Target, a gamma-glutamylcyclotransferase family protein from Spirurina: MPNGTKGKIARMALVFVYGTLKRGEPNASVMTDLVTGMQRFAGTGRTVNAYPLIIASKYNIPFCLNKCGIGNRIRGELYEVDDQKLEILDKFEGHPTFYRRQSEEVEMDDGTVVTAWIYLLPKWTPNLLQNSTDYLESYNSNGPHNRPYVERENCQCLDDL

Starting binder, an 83-residue minibinder: GLTKQEKVLAKAEKASYKYFLKLAKAAKKRDLKKMLKILDDFEKAVKEIFKNSPDDKKLVTVKNDYLQVIALMQQPTKKKLAQ

The two are predicted to dock like this:
């Protein structure tokens, strides 16, 4: 994209969230706090492609692994975000060194297909998978898996991947 | 033409964009009281737009999606204002 498109494209980008950033999940306020940037809820849907979504680590973190074609089509939520909010989300997710966002097709509940950023885990050790859940279609911290999210002060556990 | 359901959804989308623009202006000024007023008005607008749709499960779901996001914007703003 050329730098001259800032006025329209840089105003709002579409982001698909599937984990703790979802409404009612532990980190939803990172998305919805208007002081750290603007967002507009755009609806719900699921990825066109399948990905492995698991809960893993001692902190019960939802990880969507960048292994296209394995697992399920992932249910989540779409937000339009401005550049400020996207930067906050990148920092929160540790992009690009931990999660890496990439452009993916999402089928909205009304059947409309849109392109959105999604944060995927590009690399992991086998140790991550030893105590993970099976592949999920949808994440809720208090879901039937009995692995509720564990709050952390920083991203120190992310260095153990 | 548009179905009744599609007309309600289009009206909600238009309202969402209208209040987004108002919120963006207030947030740029860090005017927390005005942000809360705008969010209260947005909540009322959502309730009004969906008021004649109590038995349409899709519309009820969308209504609740909007109300939940509005609440999630209100909560941190109220918290900051109380400080």
């Amino acid at each position: 994209m050329p730098n001259g498109t800032k006025g329209k494209i840089a105003r709002m980008a579409l982001v698909f969230v599937y984990g703790t950033l979802k409404r009612g999940e532990p980190n939803a306020s990172v998305m919805t706090d208007l002081v750290t940037g603007m967002q507009r809820f755009a609806g719900t849907g699921r990825t066109v492609n399948a990905y492995p979504l698991i809960i893993a680590s001692k902190y019960n973190i939802p990880f969507c692994l960048n292994k296209c074609g394995i697992g399920n089509r992932i249910r989540g939520e779409l937000y339009e975000v401005d550049d400020q909010k996207l930067e906050i989300l990148d920092k929160f997710e540790g992009h690009p060194t931990f999660y890496r966002r990439q452009s993916e097709e999402v089928e909205m509940d009304d059947g409309t297909v849109v392109t959105a950023w999604i944060y995927l885990l590009p690399k992991w050790t086998p140790n991550l998978l030893q105590n993970s859940t099976d592949y999920l279609e949808s994440y809720n911290s208090n879901g039937p898996h009995n692995r509720p999210y564990v709050e952390r002060e920083n991203c120190q556990c992310l260095d153990d991947l | 033409g548009l179905t009744k359901q599609e007309k309600v959804l289009a009206k909600a989308e238009k309202a969402s964009y209208k209040y987004f623009l108002k919120l963006a202006k207030a947030a740029k000024k860090r005017d927390l009281k005005k942000m809360l007023k705008i969010l209260d008005d947005f909540e009322k607008a959502v309730k009004e737009i969906f008021k004649n749709s109590p038995d349409d499960k899709k519309l009820v779901t969308v209504k609740n999606d909007y109300l939940q996001v509005i609440a999630l914007m209100q909560q941190p703003t109220k918290k900051k204002l109380a400080q």

The site combines the target's helical Thr32 and Leu34, strand residues Arg40 and Phe41, and loop residues including Arg23, Asp33 and Met38. The binder meets it mainly through helices 1 and 3. Nothing here is measured: every structure and every effect on binding is computed.

## Step 1: P76L

Problem: How does P76L affect the predicted favourability of binding?

Solution: It drops sharply. Pro76, in binder helix 3, rests against target Asp33, whereas the leucine variant has no reliable modelled pose. A larger hydrocarbon may suit this polar spot poorly.

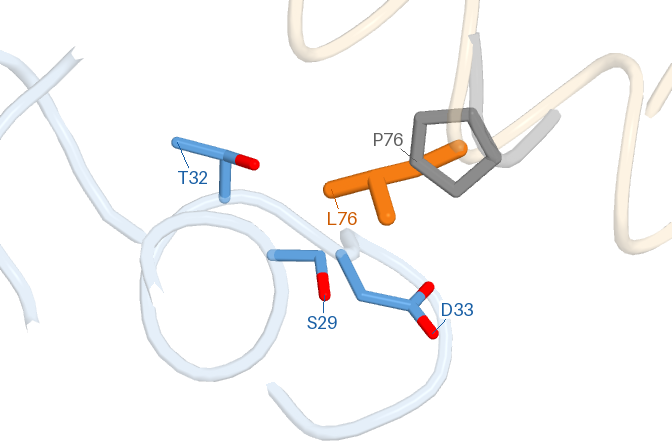
P76L overlaid on the earlier pose near target Ser29, Thr32 and Asp33, with the old side chain gray, the new orange and target residues blue. Here and below, any dashes link polar atoms that lie close in one sampled model; the text follows the consensus of the predictions, so the two can differ.

## Step 2: F20Y and M73L

Problem: Do F20Y and M73L make the binder less sticky in the prediction?

Solution: Yes, much less. Binder Phe20 (helix 1) lies against target Met12, Met38, Gln39 and Arg40, while binder Met73 (helix 3) touches target Thr32 and Leu34. Adding a hydroxyl to one and a branch to the other leaves no trustworthy pose. Either could be responsible.

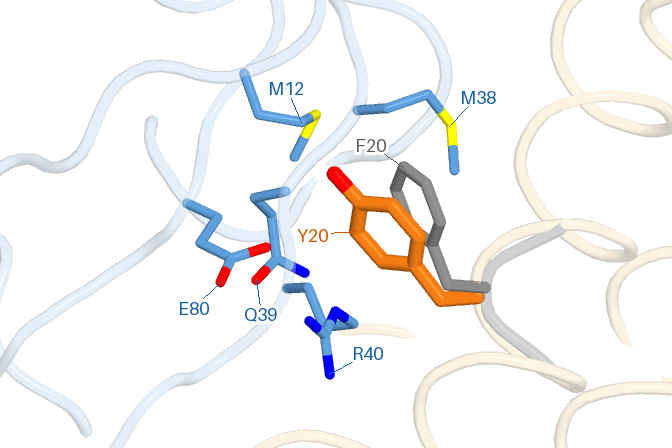
F20Y overlaid on the earlier pose near target Met12, Met38, Gln39 and Arg40.

## Step 3: E13Q and P76V

Problem: Is the variant with E13Q and P76V predicted to outdo the best design so far?

Solution: No, it is far poorer, with uncertain placement. Glutamine removes the charge behind the salt bridge from binder Glu13 (helix 1) to target Arg40. Valine brings a branched hydrocarbon to the position facing target Asp33. Their effects cannot be separated.

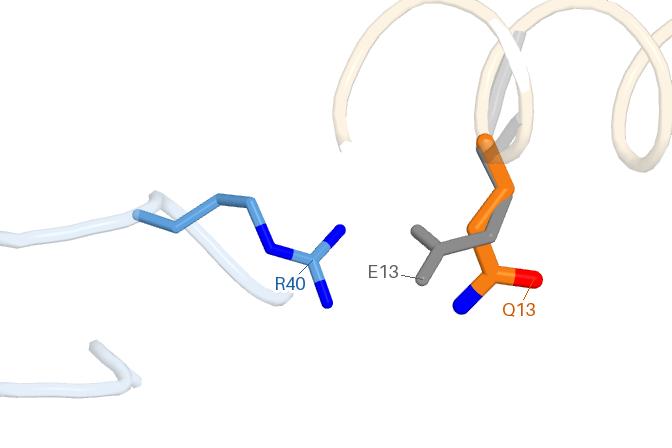
E13Q overlaid on the earlier pose near target Arg40.

## Step 4: L72F and K80Q

Problem: Would you expect L72F and K80Q to loosen the binder's hold?

Solution: Yes, the predicted hold loosens greatly, and no dependable pose emerges. In binder helix 3, Leu72 contacts target Arg23 and Thr32, with a backbone hydrogen bond to the latter. Binder Lys80 forms a salt bridge with target Asp33 and touches target Val35. Ring bulk, lost charge or both might explain the decline.

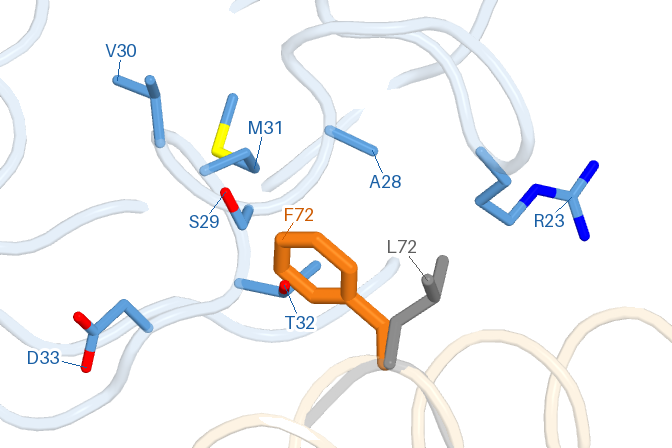
L72F overlaid on the earlier pose near target Arg23, Thr32 and Asp33.

## Step 5: M73V

Problem: Would M73V tighten or loosen the modelled grip?

Solution: Loosen it greatly, leaving the pose unresolved. Binder Met73 reaches target Thr32 and Leu34, probably helped by its long, flexible chain. Valine is shorter, branched and less comfortable in a helix.

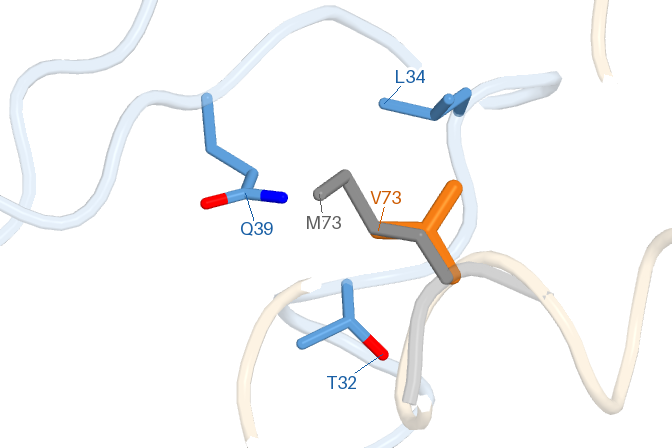
M73V overlaid on the earlier pose near target Thr32, Leu34 and Gln39.

## Step 6: E13D

Problem: What does E13D do to the computed favourability of binding?

Solution: It stays about level. Binder Asp13 keeps the salt bridge to target Arg40, suggesting that charge matters more here than length. The starting design remains the best so far.

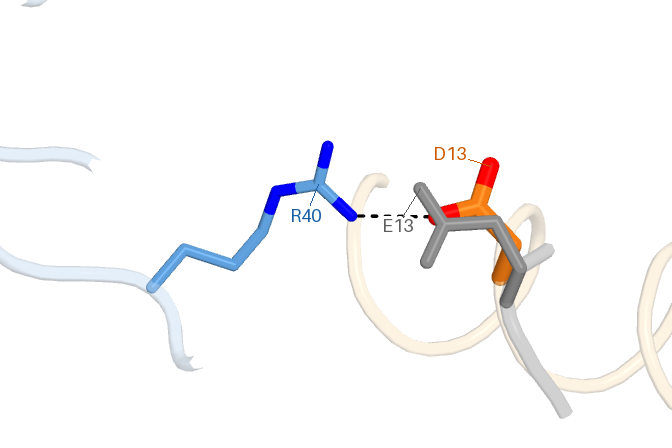
E13D near target Arg40.

## Step 7: A27V and K80Y

Problem: With A27V and K80Y, is the binder predicted to become less sticky?

Solution: No, stickier, and both mutations carry forward. In binder helix 1, Ala27 only grazes target Leu34 and Met38, while valine settles against these hydrophobic side chains. Binder Tyr80 gives up lysine's salt bridge to target Asp33 and finds no lasting contact.

Binder Leu23 and Tyr66 gain contacts with target Met38 and Phe41 respectively. The binder also loses its hydrogen bond and Met73 contact to target Thr32, and its Pro76 contact to target Asp33. Better hydrophobic filling is plausible, but neither mutation is isolated.

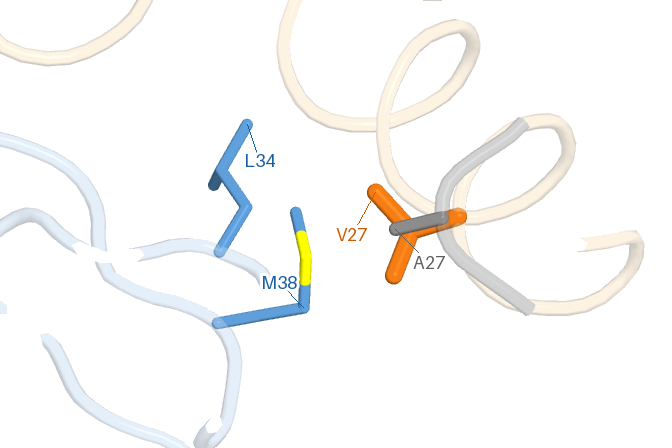
A27V near target Leu34 and Met38.

## Step 8: D65A

Problem: Does D65A give a better predicted binder than the best design so far?

Solution: No, a far poorer one, without a convincing pose. Binder Asp65 (helix 3) lies against target Arg23 and Phe41 and forms a salt bridge with the arginine. Alanine lacks the charge and reach that probably anchor this helix.

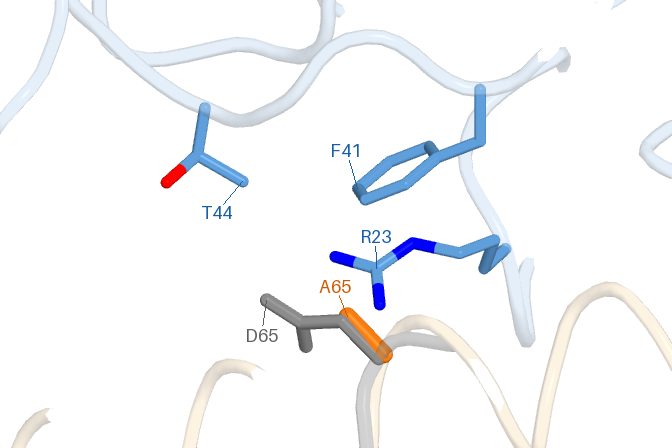
D65A overlaid on the earlier pose near target Arg23, Phe41 and Thr44.

## Step 9: L21M

Problem: Should L21M loosen the modelled hold?

Solution: No, it is essentially unchanged, and leucine stays. Binder Leu21 (helix 1) touches target Ile9, whereas methionine makes no consistent contact. That hydrophobic touch seems dispensable.

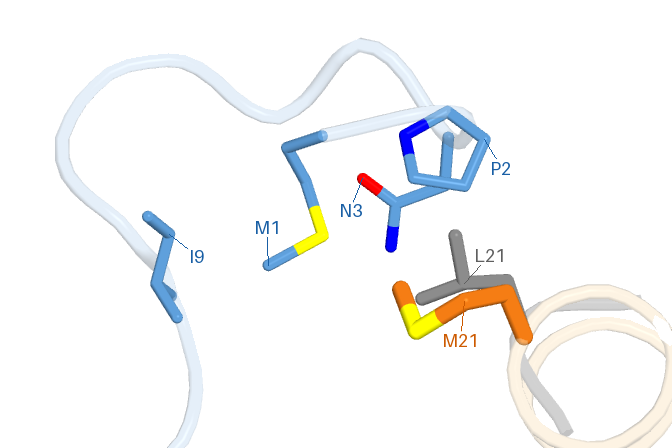
L21M near target Met1, Pro2, Asn3 and Ile9.

## Step 10: L39F

Problem: Does L39F tighten or loosen the predicted grip?

Solution: It tightens it, and the mutation is kept. Binder Leu39 (helix 2) has no stable target contact, but the larger phenylalanine reaches target Leu34, probably burying more hydrophobic surface. The contacts with target Thr32 and Asp33 lost by binder residues 72, 73 and 76 in step 7 return. Meanwhile, binder Tyr17, Leu23 and Tyr66 stop packing against target Arg40, Met38 and Phe41 respectively.

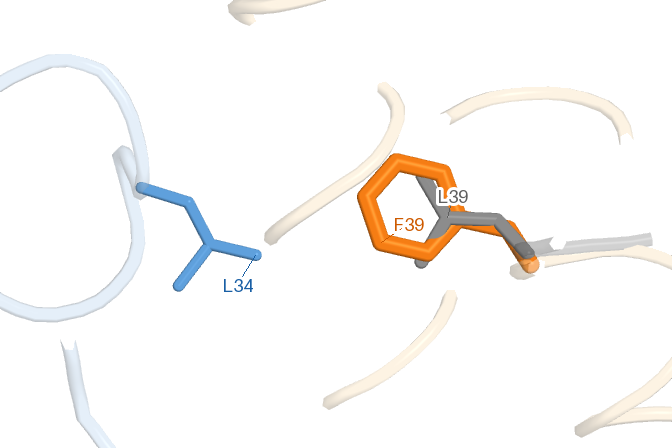
L39F near target Leu34.

## Step 11: N52D and D65A

Problem: How does predicted binding respond to N52D with D65A?

Solution: It becomes far less favourable, with no clear pose. Binder Asn52, in a loop, has no regular target contact, while D65A removes the salt bridge to target Arg23. D65A alone does comparable damage, so the effect of the new loop charge is unknown.

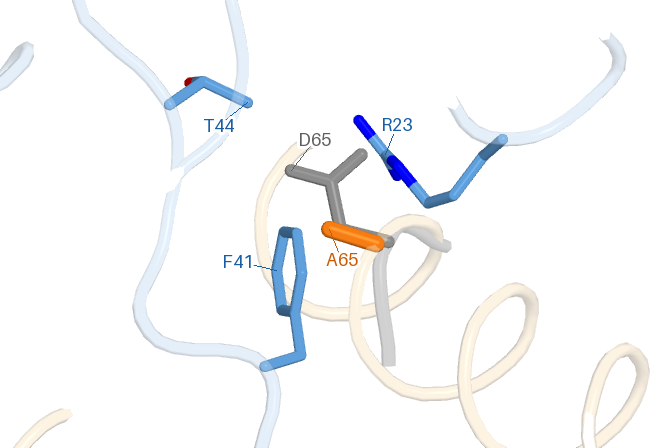
D65A overlaid on the earlier pose near target Arg23, Phe41 and Thr44.

## Step 12: E13A

Problem: Does E13A reduce the computed stickiness?

Solution: Yes, greatly, and the binder's placement becomes doubtful. Alanine cannot form the salt bridge to target Arg40. Since aspartate is tolerated and the glutamine variant also suffers, binder position 13 appears to need an acid.

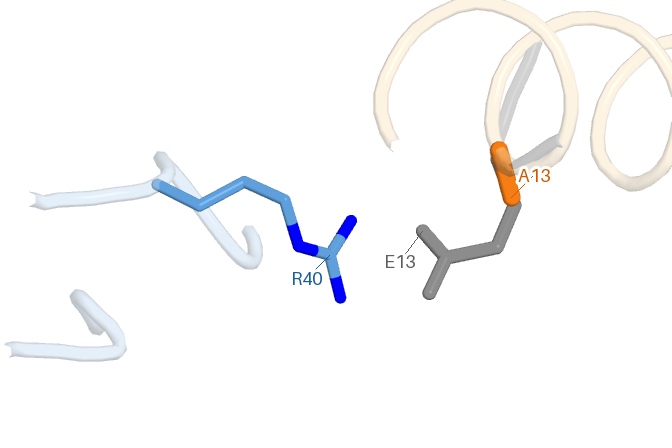
E13A overlaid on the earlier pose near target Arg40.

## Step 13: V27A and P76D

Problem: Do V27A and P76D improve on the best design so far in the prediction?

Solution: No, they are far worse, yielding no credible pose. Alanine shrinks the binder side chain that covers target Leu34 and Met38, while aspartate replaces the proline beside target Asp33 with a short acid. Both could contribute.

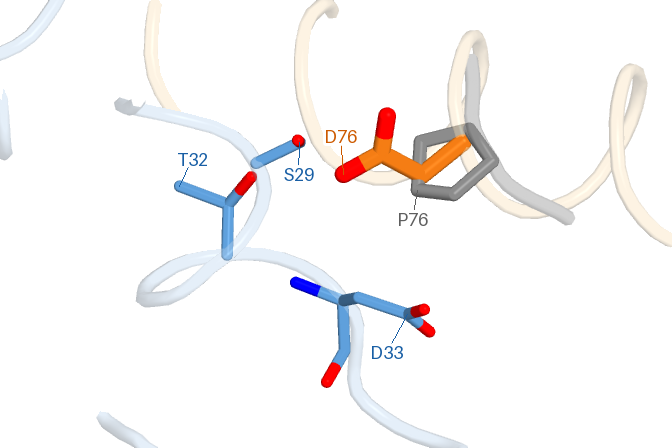
P76D overlaid on the earlier pose near target Ser29, Thr32 and Asp33.

## Step 14: D65A

Problem: With binder Phe39 in place, would you expect D65A alone to loosen the hold?

Solution: Yes, the predicted hold again loosens greatly, and the pose is uncertain. Extra packing on target Leu34 apparently cannot replace the aspartate's contacts with target Arg23 and Phe41.

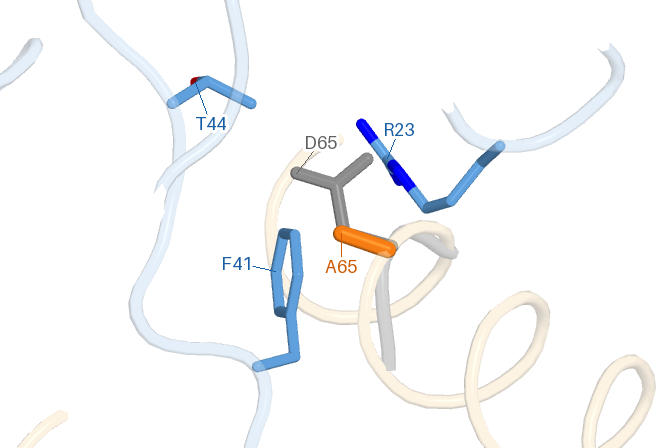
D65A overlaid on the earlier pose near target Arg23, Phe41 and Thr44.

## Step 15: F20Y and V69I

Problem: Would F20Y with V69I tighten or loosen the computed grip?

Solution: Likely neither, and the pair is not kept. Binder Tyr20 retains target Arg40 but loses phenylalanine's contacts with Ile9, Met12, Met38 and Gln39. In binder helix 3, Ile69 keeps target Phe41 and trades target Arg23 for Tyr79. Binder Ser16 loses its hydrogen bond to target Arg40, and binder Asp65 its packing on target Arg23.

The contacts do not explain the even result. Tyrosine is tolerable in this setting, which casts some suspicion on M73L in step 2.

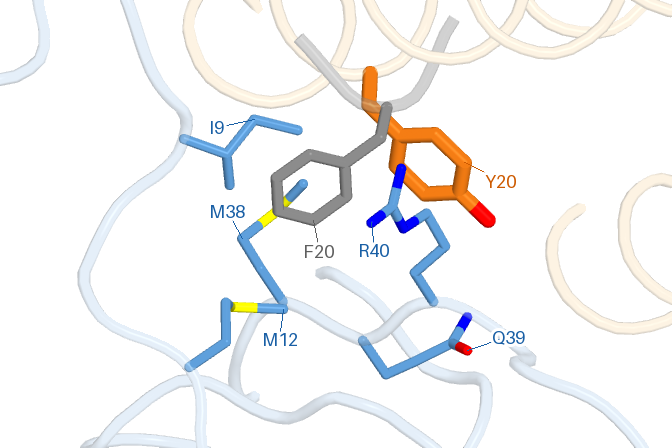
F20Y near target Ile9, Met12, Met38, Gln39 and Arg40.

## Step 16: L21F

Problem: How does L21F change the modelled favourability of binding?

Solution: It falls steeply, with no secure pose. Losing leucine's contact with target Ile9 is an unlikely cause, since methionine loses it harmlessly. The rigid ring may instead be too bulky for this binder position.

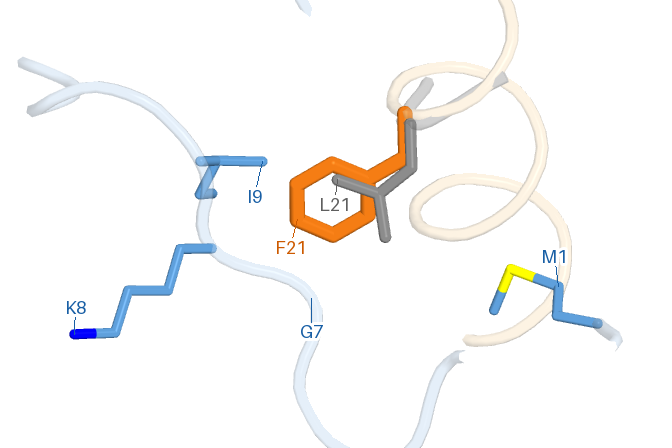
L21F overlaid on the earlier pose near target Met1, Gly7, Lys8 and Ile9.

## Step 17: P76E

Problem: Is P76E predicted to make the binder less sticky?

Solution: No, stickier, and it is kept. Binder Glu76 still touches target Asp33, despite their like charges, and also reaches target Ser29. Binder Tyr66 regains target Phe41, while binder Leu72 loses its backbone hydrogen bond to target Thr32.

A long, polar, helix-friendly side chain may fit where the leucine, valine and aspartate variants struggle, although the latter two carry additional mutations. The contacts do not show why the nearby negative charge is tolerated.

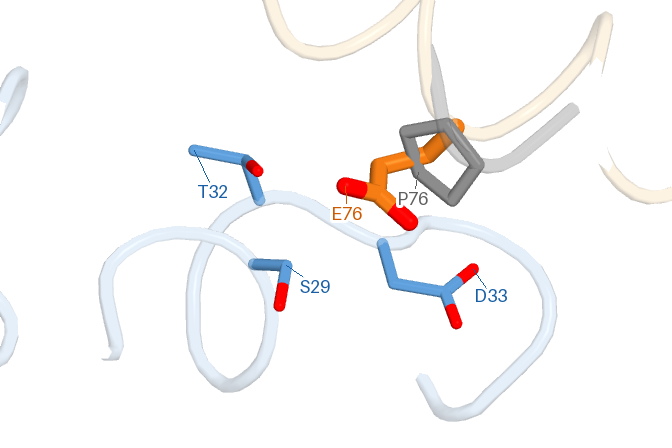
P76E near target Ser29, Thr32 and Asp33.

## What the target wants

The best design overall carries A27V, L39F, P76E and K80Y: GLTKQEKVLAKAEKASYKYFLKLAKAVKKRDLKKMLKIFDDFEKAVKEIFKNSPDDKKLVTVKNDYLQVIALMQQETKKYLAQ

It is predicted to bind far better than the start, with a confidently modelled interface in which binder Tyr80 now hydrogen-bonds to target Asp33.

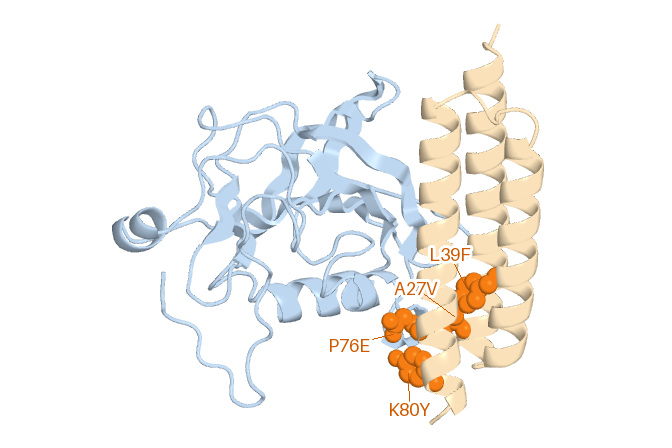
The final complex, with the target pale blue, the binder pale orange and side chains that differ from the start as orange spheres.

The predictions favour acids facing the target's arginines: glutamate or aspartate at binder position 13 for Arg40, and aspartate at binder position 65 for Arg23. They also favour hydrophobic cover for target Leu34 and Met38, supplied by binder Phe39, Met73 and probably Val27, with an aromatic ring at binder position 20. Near target Ser29 and Asp33, they prefer glutamate at binder position 76, and the binder can do without Lys80's salt bridge.

They argue against alanine at binder positions 13 and 65, valine at 73, leucine at 76 and phenylalanine at 21.